Mutating a minibinder against a pyrrolo-quinoline quinone repeat protein

The binder covered a patch of the target, a pyrrolo-quinoline quinone repeat domain-containing protein, where a helix lay beside several strands and their connecting loops. Leucines, alanines and threonines made up much of this surface, with glutamines and charged residues among them.

Target sequence: MIGYTPETGATRRTALSTALEQAQGTVHEGIAHLMATGGTLTAVDLEAGEQLWSLETGLTRGSAPVSDGRHVYLTAPDGRLLAVDARSGRLAGHTPSRLGEAGTVAAALPAPVVADGRVYASAPDGTVFAVNGRDPGAW

Starting minibinder, 87 residues: SEAEYEREMRLFMILMRIAMQSMRARGGEGSEEELEETERAVMMWLMYLYSIAPPEGRPRVMREMQRMMRFFEEMRRRREAYAAAQQ

Structure prediction before any mutation:
């Protein structure tokens, strides 16, 4: 039961990974960003064991987040892509909403993908679009 | 060390608070296998915390083990109720 060295790093990593999945979390360079079902985005410093910030996004059915270290990106049911400053937790920008009602059926929104400074996102209607991740204020 | 224990306990409390909120919001939706795997992982994490806790911190870890056992019992009851309502 208790008393022998827990398998230490591997066991701890498994437990942490399971908890992060339950909280829709992602990790980038030791910082976890967790998207609670109620729409609260929370940043946690895993090394220090401290919460860095939280942001009420209002997105009760938003996507899981993804981070490139500078921003945290997630999509909304109305087709917007949001960027949140990864250090401060302030909204840095968002795209306009996109097509609605046909795209609001059922399916979970996939997390955005970041590649070569661009952010690729899916709208609820299934369309894919891309923006420059370096300047969310200009979206 | 005591600093290591304090850091890990803070981390456990933060992450589990958020995860528990999400699990409660699902209202029993989900598979029994996923719930069992989650409980196993949480209890193993708590056993790790117990192993690194200073003696004065162990009662707190035991209280958290009991709290989590009660939480997962509640989640199983919700899952059973949800499953029954789908029939």
């Amino acid at each position: 039961m208790i008393g022998y060295t827990p398998e230490t790093g591997a066991t701890r990593r498994t437990a942490l990974s399971t908890a992060l999945e339950q909280a829709q979390g992602t990790v980038h360079e030791g910082i976890a960003h967790l998207m609670a079902t109620g729409g609260t985005l929370t940043a946690v410093d895993l090394e220090a064991g401290e919460q860095l910030w939280s942001l009420e996004t209002g997105l009760t059915r938003g996507s899981a987040p993804v981070s490139d270290g500078r921003h945290v990106y997630l999509t909304a049911p109305d087709g917007r892509l949001l960027a949140v400053d990864a250090r401060s937790g302030r909204l840095a920008g968002h795209t306009p909403s996109r097509l609605g009602e046909a795209g609001t059926v059922a399916a979970a929104l996939p997390a955005p993908v970041v590649a070569d400074g661009r952010v690729y996102a899916s709208a609820p209607d299934g369309t894919v679009f891309a923006v420059n991740g370096r300047d969310p204020g200009a979206w | 060390s005591e600093a290591e224990y304090e850091r890990e306990m803070r981390l456990f409390m933060i992450l589990m608070r958020i995860a528990m909120q999400s699990m409660r919001a699902r209202g029993g939706e989900g598979s029994e296998e996923e719930l069992e795997e989650t409980e196993r992982a949480v209890m193993m994490w708590l056993m790790y915390l117990y192993s690194i806790a200073p003696p004065e911190g162990r009662p707190r870890v035991m209280r958290e083990m009991q709290r989590m056992m009660r939480f997962f019992e509640e989640m199983r009851r919700r899952r059973e109720a949800y499953a029954a309502a789908q029939q």

All structures and binding outcomes here were computed, and none was measured. At the start, the binder's first helix ran mainly across the target's strands and loops, while its second rested against the target's helix. Each trial mutated the best design so far, called the incumbent, and was compared with it.

1. Given I14L, the variant was expected to equal the incumbent in binding the target. In the binder's first helix, I14 had rested against target strand residues V44, E50 and Q51. Leucine, the same size but branched farther out, kept E50 and Q51 and let go of V44. Binder R17 lost its hydrogen bond to target Q51, though new packing elsewhere, on target Q22, A23 and A36, may have compensated. The starting design remained the incumbent.

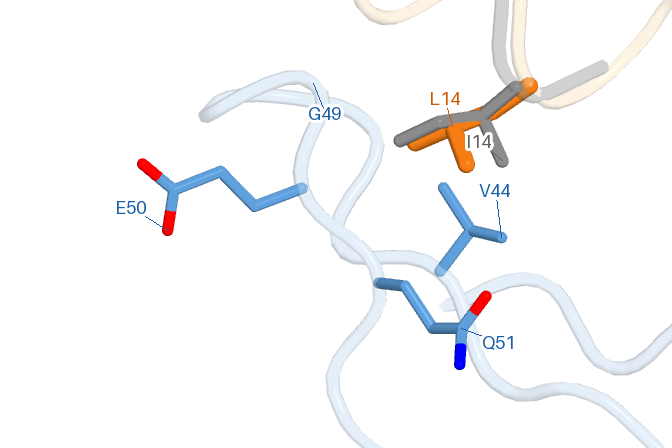
I14L beside target V44, G49, E50 and Q51, with the old side chain in gray, the new one in orange and target residues in blue. Each close-up shows one of several predicted models, with close polar atoms joined by dashes; the text goes by what most predictions agree on, which may be fewer bonds.

2. When it came to L11D, predicted binding got worse. Binder L11, a turn earlier in the same helix, had nestled against target L46 and G49, and the variant could not be placed reliably on the target. Aspartate probably paid a price for bringing a charge into a nonpolar contact, where it would have to shed water. L11 stayed.

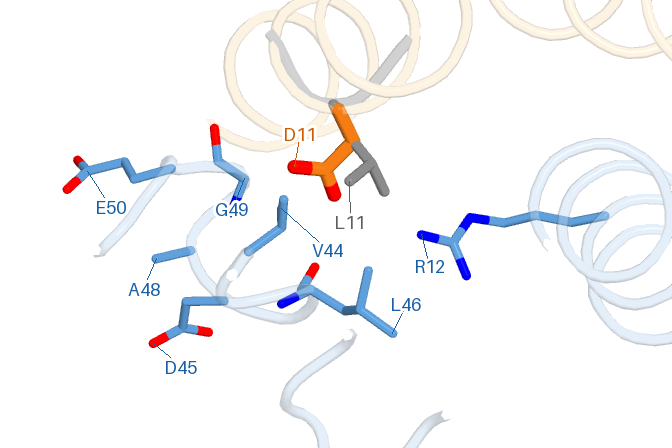
L11D, overlaid on the earlier design's pose, among target residues including V44, L46 and G49.

3. In the model, R10L appeared to compromise binding. Binder R10 had hydrogen-bonded to the backbone of target A48 and G49, where a loop ran into a strand. A leucine side chain cannot donate such bonds, which may explain the result, although the variant's binding geometry was too uncertain to inspect. The mutation was dropped.

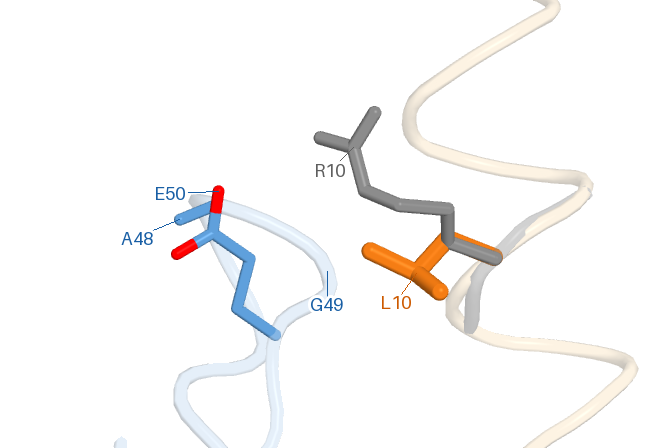
R10L, superimposed on the earlier design's pose, with target A48, G49 and E50.

4. With R10V, the variant was expected to fall short of the incumbent. Again no dependable arrangement of the complex emerged. Valine suits a helix less well than leucine, but since both fared worse, the simpler inference was that the backbone of target A48 and G49 needed arginine's long, hydrogen-bonding side chain. R10 was retained.

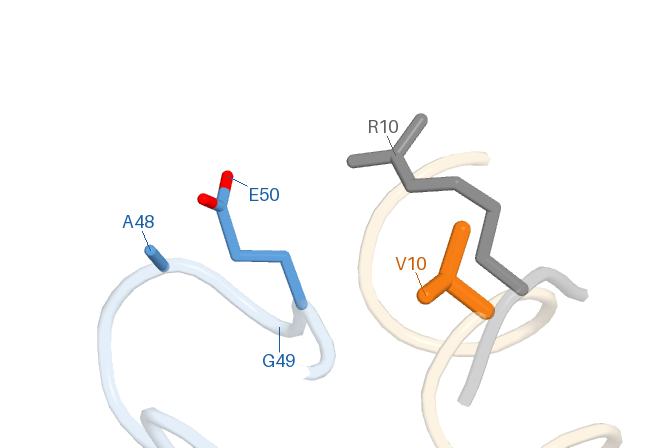
R10V next to target A48, G49 and E50.

5. As for Q21E, modelled binding got better. Binder Q21, farther along the first helix, had made no lasting contact, and glutamate only grazed target T40. Elsewhere, binder R26 gained a hydrogen bond to target T37 and binder E29 a salt bridge to target R61, while binder M47 left target I2. The glutamate's own contact explained little, so the benefit may have been indirect. This variant became the incumbent.

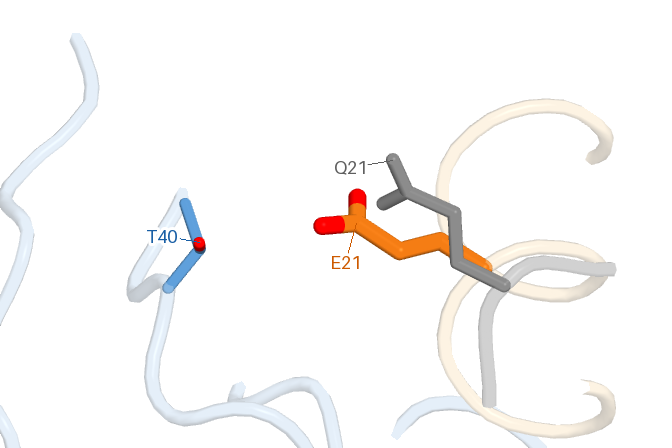
Q21E near target T40.

6. S22P appeared to compromise predicted binding severely. Binder S22 had hydrogen-bonded to the backbone of target loop residue T37, and the proline variant had no trustworthy placement. Proline lacks both serine's hydroxyl and the amide hydrogen that helps hold a helix together, so it may have removed the bond and distorted the first helix as well. The incumbent stood.

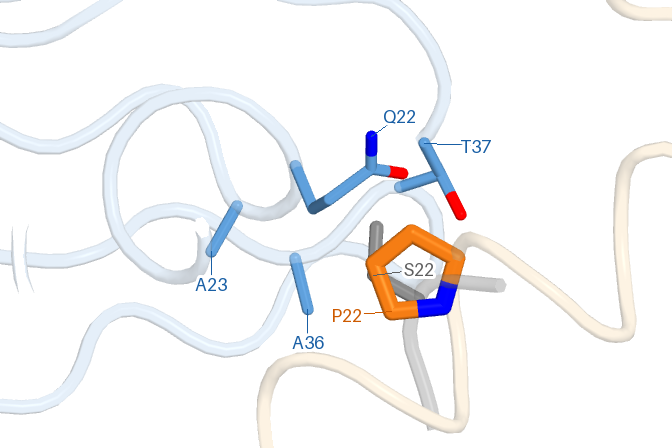
S22P with target Q22, A23, A36 and T37.

7. Given R26E, the design was expected to bind less well than the incumbent. Near the end of the first helix, binder R26 had hydrogen-bonded to target Q22 and T37 and lain against the latter. The shorter glutamate merely brushed T37, and the salt bridge from binder E29 to target R61 also vanished. Replacing a long hydrogen-bond donor with an acceptor likely loosened this end of the interface, and R26 was kept.

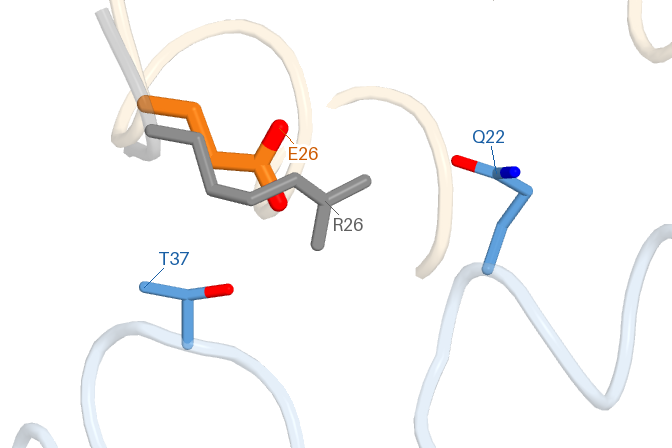
R26E alongside target Q22 and T37.

8. When it came to S22E, computed binding got worse. Glutamate preserved serine's bond to the backbone of target T37, added one to that residue's side chain and touched target A23. However, binder A25 lost its packing on T37, binder R26 its hydrogen bond there, and binder L15 its contact with target L34. The larger residue seemed to gain contacts at its neighbours' expense, and serine stayed.

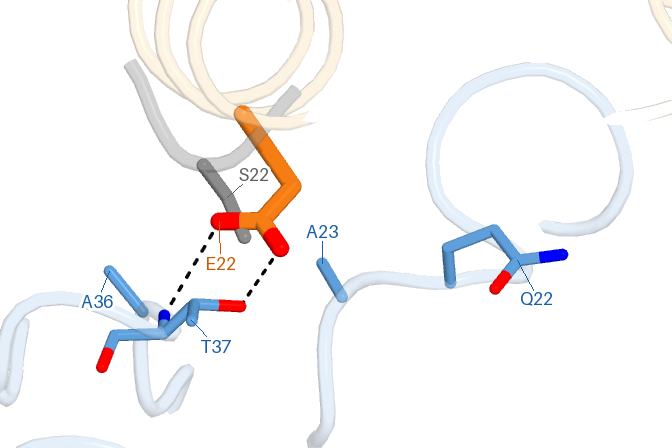
S22E amid target Q22, A23, A36 and T37.

9. According to the prediction, R7N/M44D appeared to weaken binding. Early in the first helix, binder R7 had lain against target loop residues E47 and A48 and bonded to the backbone of E47. Binder M44, in the second helix, had touched target Y4. The variant could not be positioned with confidence. Shortening the arginine or charging a nonpolar site could each have hurt, but their effects could not be separated. Neither mutation was kept.

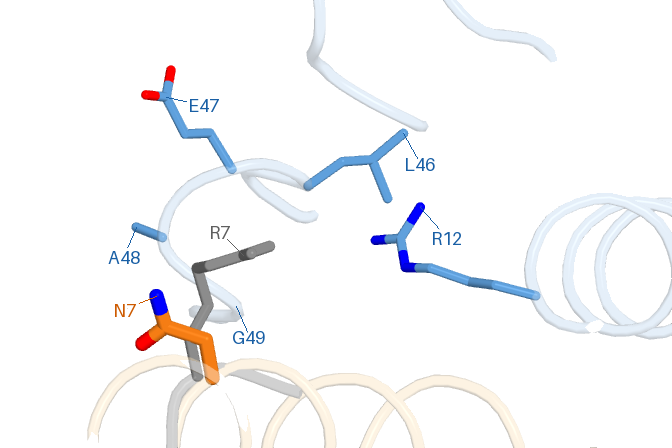
R7N with target R12, L46, E47, A48 and G49.

10. Given E8D/I18V, the variant was expected to surpass the incumbent in binding. Both mutations shortened a first-helix side chain by one carbon. Binder D8 preserved the packing and salt bridge with target R12, while binder V18 kept target L34 and traded T42 for A23 and A36. Binder E21 now met target A36 and hydrogen-bonded to T40, and binder S22 settled against target T37, although binder R26 lost a bond to target Q22. The helix may have seated more snugly, but neither mutation could be credited alone. Both were carried forward.

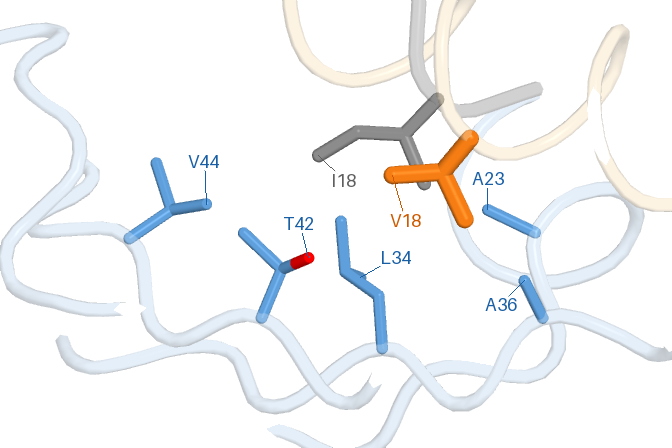
I18V among target A23, L34, A36, T42 and V44.

11. With R7H, predicted binding got much worse. Binder R7 had packed against target E47 and A48 despite the like charge of target R12 nearby. Histidine touched target A48 and G49 and hydrogen-bonded to the backbone of L46, E47 and G49, which looked favorable locally. Farther away, binder V18 gained target T42, but binder I14 lost target V44 and binder M44 lost target T14 and A15. The binder may have shifted, though the contacts did not fully explain so large a drop. R7 stayed.

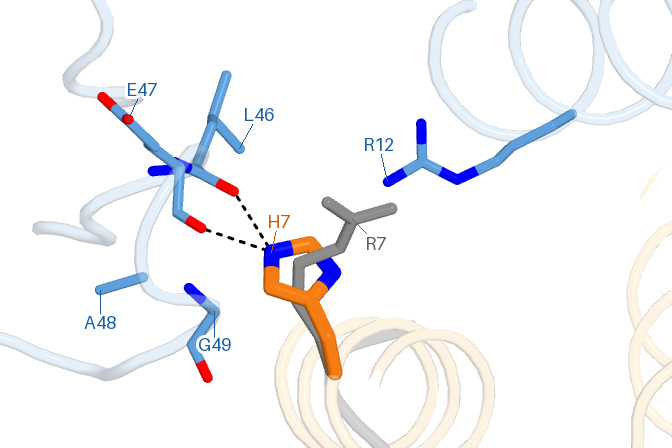
R7H beside target R12, L46, E47, A48 and G49.

12. In the model, E21R/S51M appeared to compromise binding. Arginine at binder position 21 gave up glutamate's packing on target A36 and its hydrogen bond to T40, which it only skimmed. It formed no salt bridge with the nearby target E56, and binder R17 lost its bond to target Q51. In the second helix, binder position 51 went from no stable contact to a faint one with target T8. The lost bonds were a plausible cause, but neither mutation was tested alone. Both were discarded.

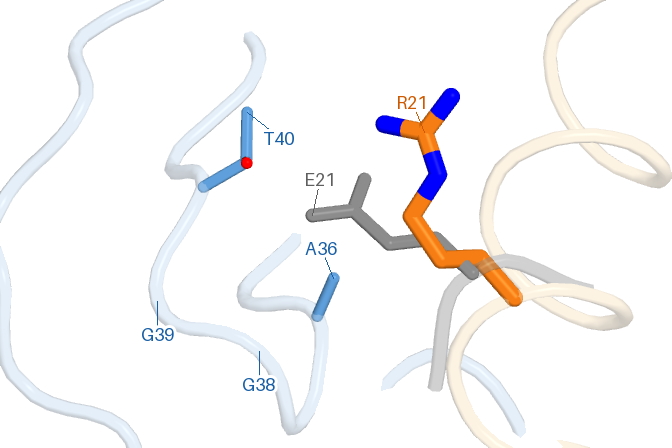
E21R with target A36, G38, G39 and T40.

13. Given R7D, the variant was expected to fall far short of the incumbent. On charge alone, aspartate might have suited the neighbouring target R12, yet no reliable complex was predicted. Binder R7 had rested on target E47 and A48, and a short acid probably lost that packing while facing repulsion from E47. The incumbent was unchanged.

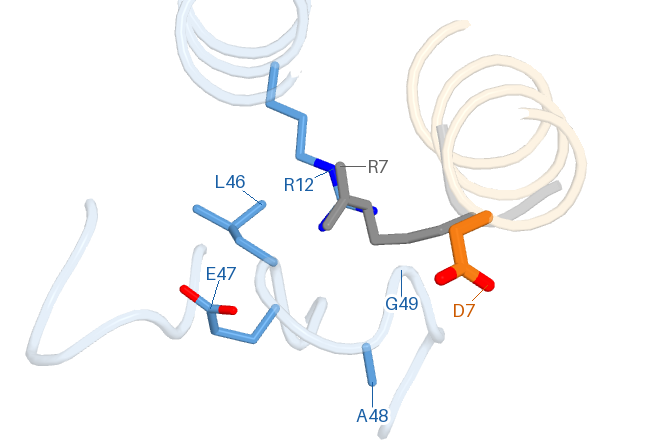
R7D near target R12, L46, E47, A48 and G49.

14. When it came to W45F, modelled binding got better. From the binder's second helix, phenylalanine covered the same target helix residues as tryptophan had, namely A15, L16 and A19. Binder Y48 also gained a contact with target A15. The smaller ring may have fitted this nonpolar patch more neatly and left room for the tyrosine a turn away. W45F joined the incumbent.

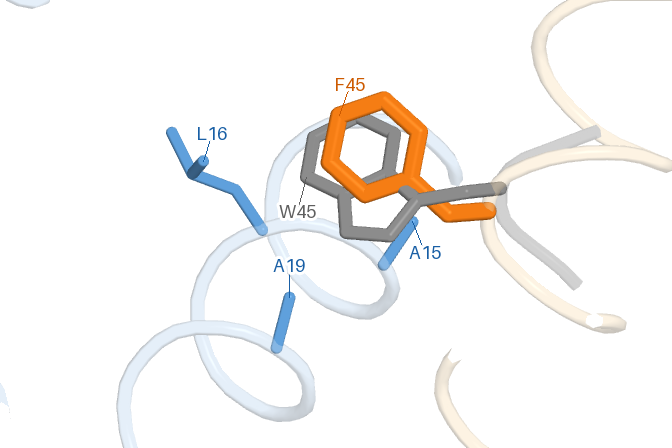
W45F against target A15, L16 and A19.

15. A19I appeared to boost predicted binding greatly. Binder A19, in the first helix, had made no consistent contact, whereas isoleucine reached Q22 and A23 at the end of the target's helix. Around it, binder L15 picked up target L20, binder E21 met target G38, and binder V18 renewed its contact with target A23. The added nonpolar bulk probably filled space that alanine had left open. This variant took over as the incumbent.

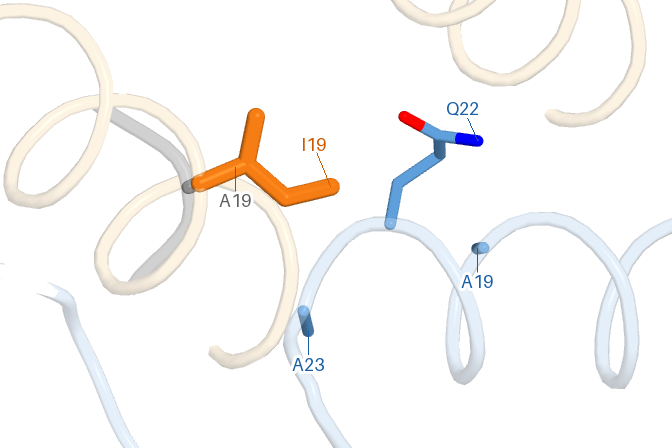
Binder mutation A19I with target A19, Q22 and A23.

16. Given R7E/S22P, the variant was expected to bind far less well than the incumbent. The mutations replaced the arginine lying on target E47 and A48 and the serine bonded to target T37, and left the binder's placement uncertain. S22P alone had been very damaging in an earlier incumbent and could have accounted for the result, so little could be concluded about R7E. Neither was adopted.

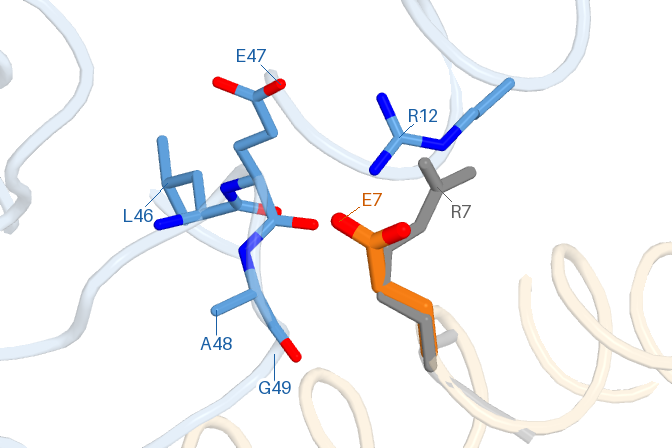
R7E, laid over the earlier design's pose, with target R12, L46, E47, A48 and G49.

The best design overall came from trial 15. It carried E8D/I18V/A19I/Q21E/W45F, had a confidently modelled interface, and was predicted to bind far better than the starting design.

Final sequence: SEAEYERDMRLFMILMRVIMESMRARGGEGSEEELEETERAVMMFLMYLYSIAPPEGRPRVMREMQRMMRFFEEMRRRREAYAAAQQ

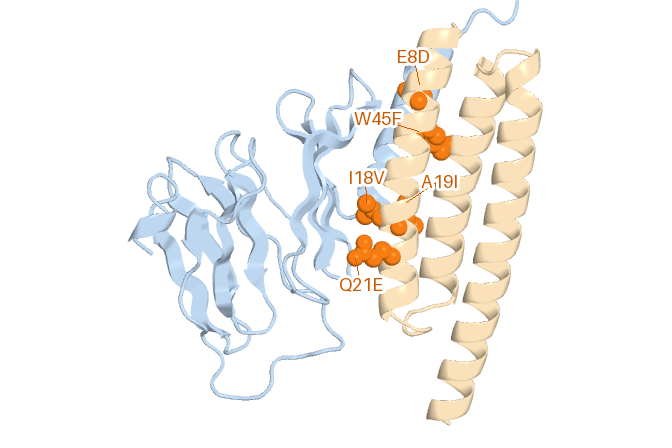
The whole final complex, with the target in pale blue, the binder in pale orange and the side chains that differ from the start as orange spheres.

Against this target, the predictions favored a nonpolar core with carefully sized side chains. On the binder's first helix, L11, I14, L15 and V18 covered the surface around target L20, L34, A36, V44 and L46, with leucine about as good at position 14. Isoleucine at binder position 19, reaching target Q22 and A23, gave the largest improvement. On the second helix, phenylalanine was preferred to tryptophan at position 45, flanked by binder M44 and Y48 along the target's helix.

Around that core, the predictions favored polar side chains matched to their partners: arginine at binder position 7 against the target's E47 loop, an acid at 8 for target R12, arginine at 10 for the backbone of target A48 and G49, glutamate at 21 for target T40, and a small serine at 22 with arginine at 26 for target T37. They disfavored acids at binder positions 7, 11, 22 and 26, histidine at 7, aliphatic residues at 10 and proline at 22. They also argued against judging a mutation by its own new hydrogen bonds when packing was lost elsewhere in the interface.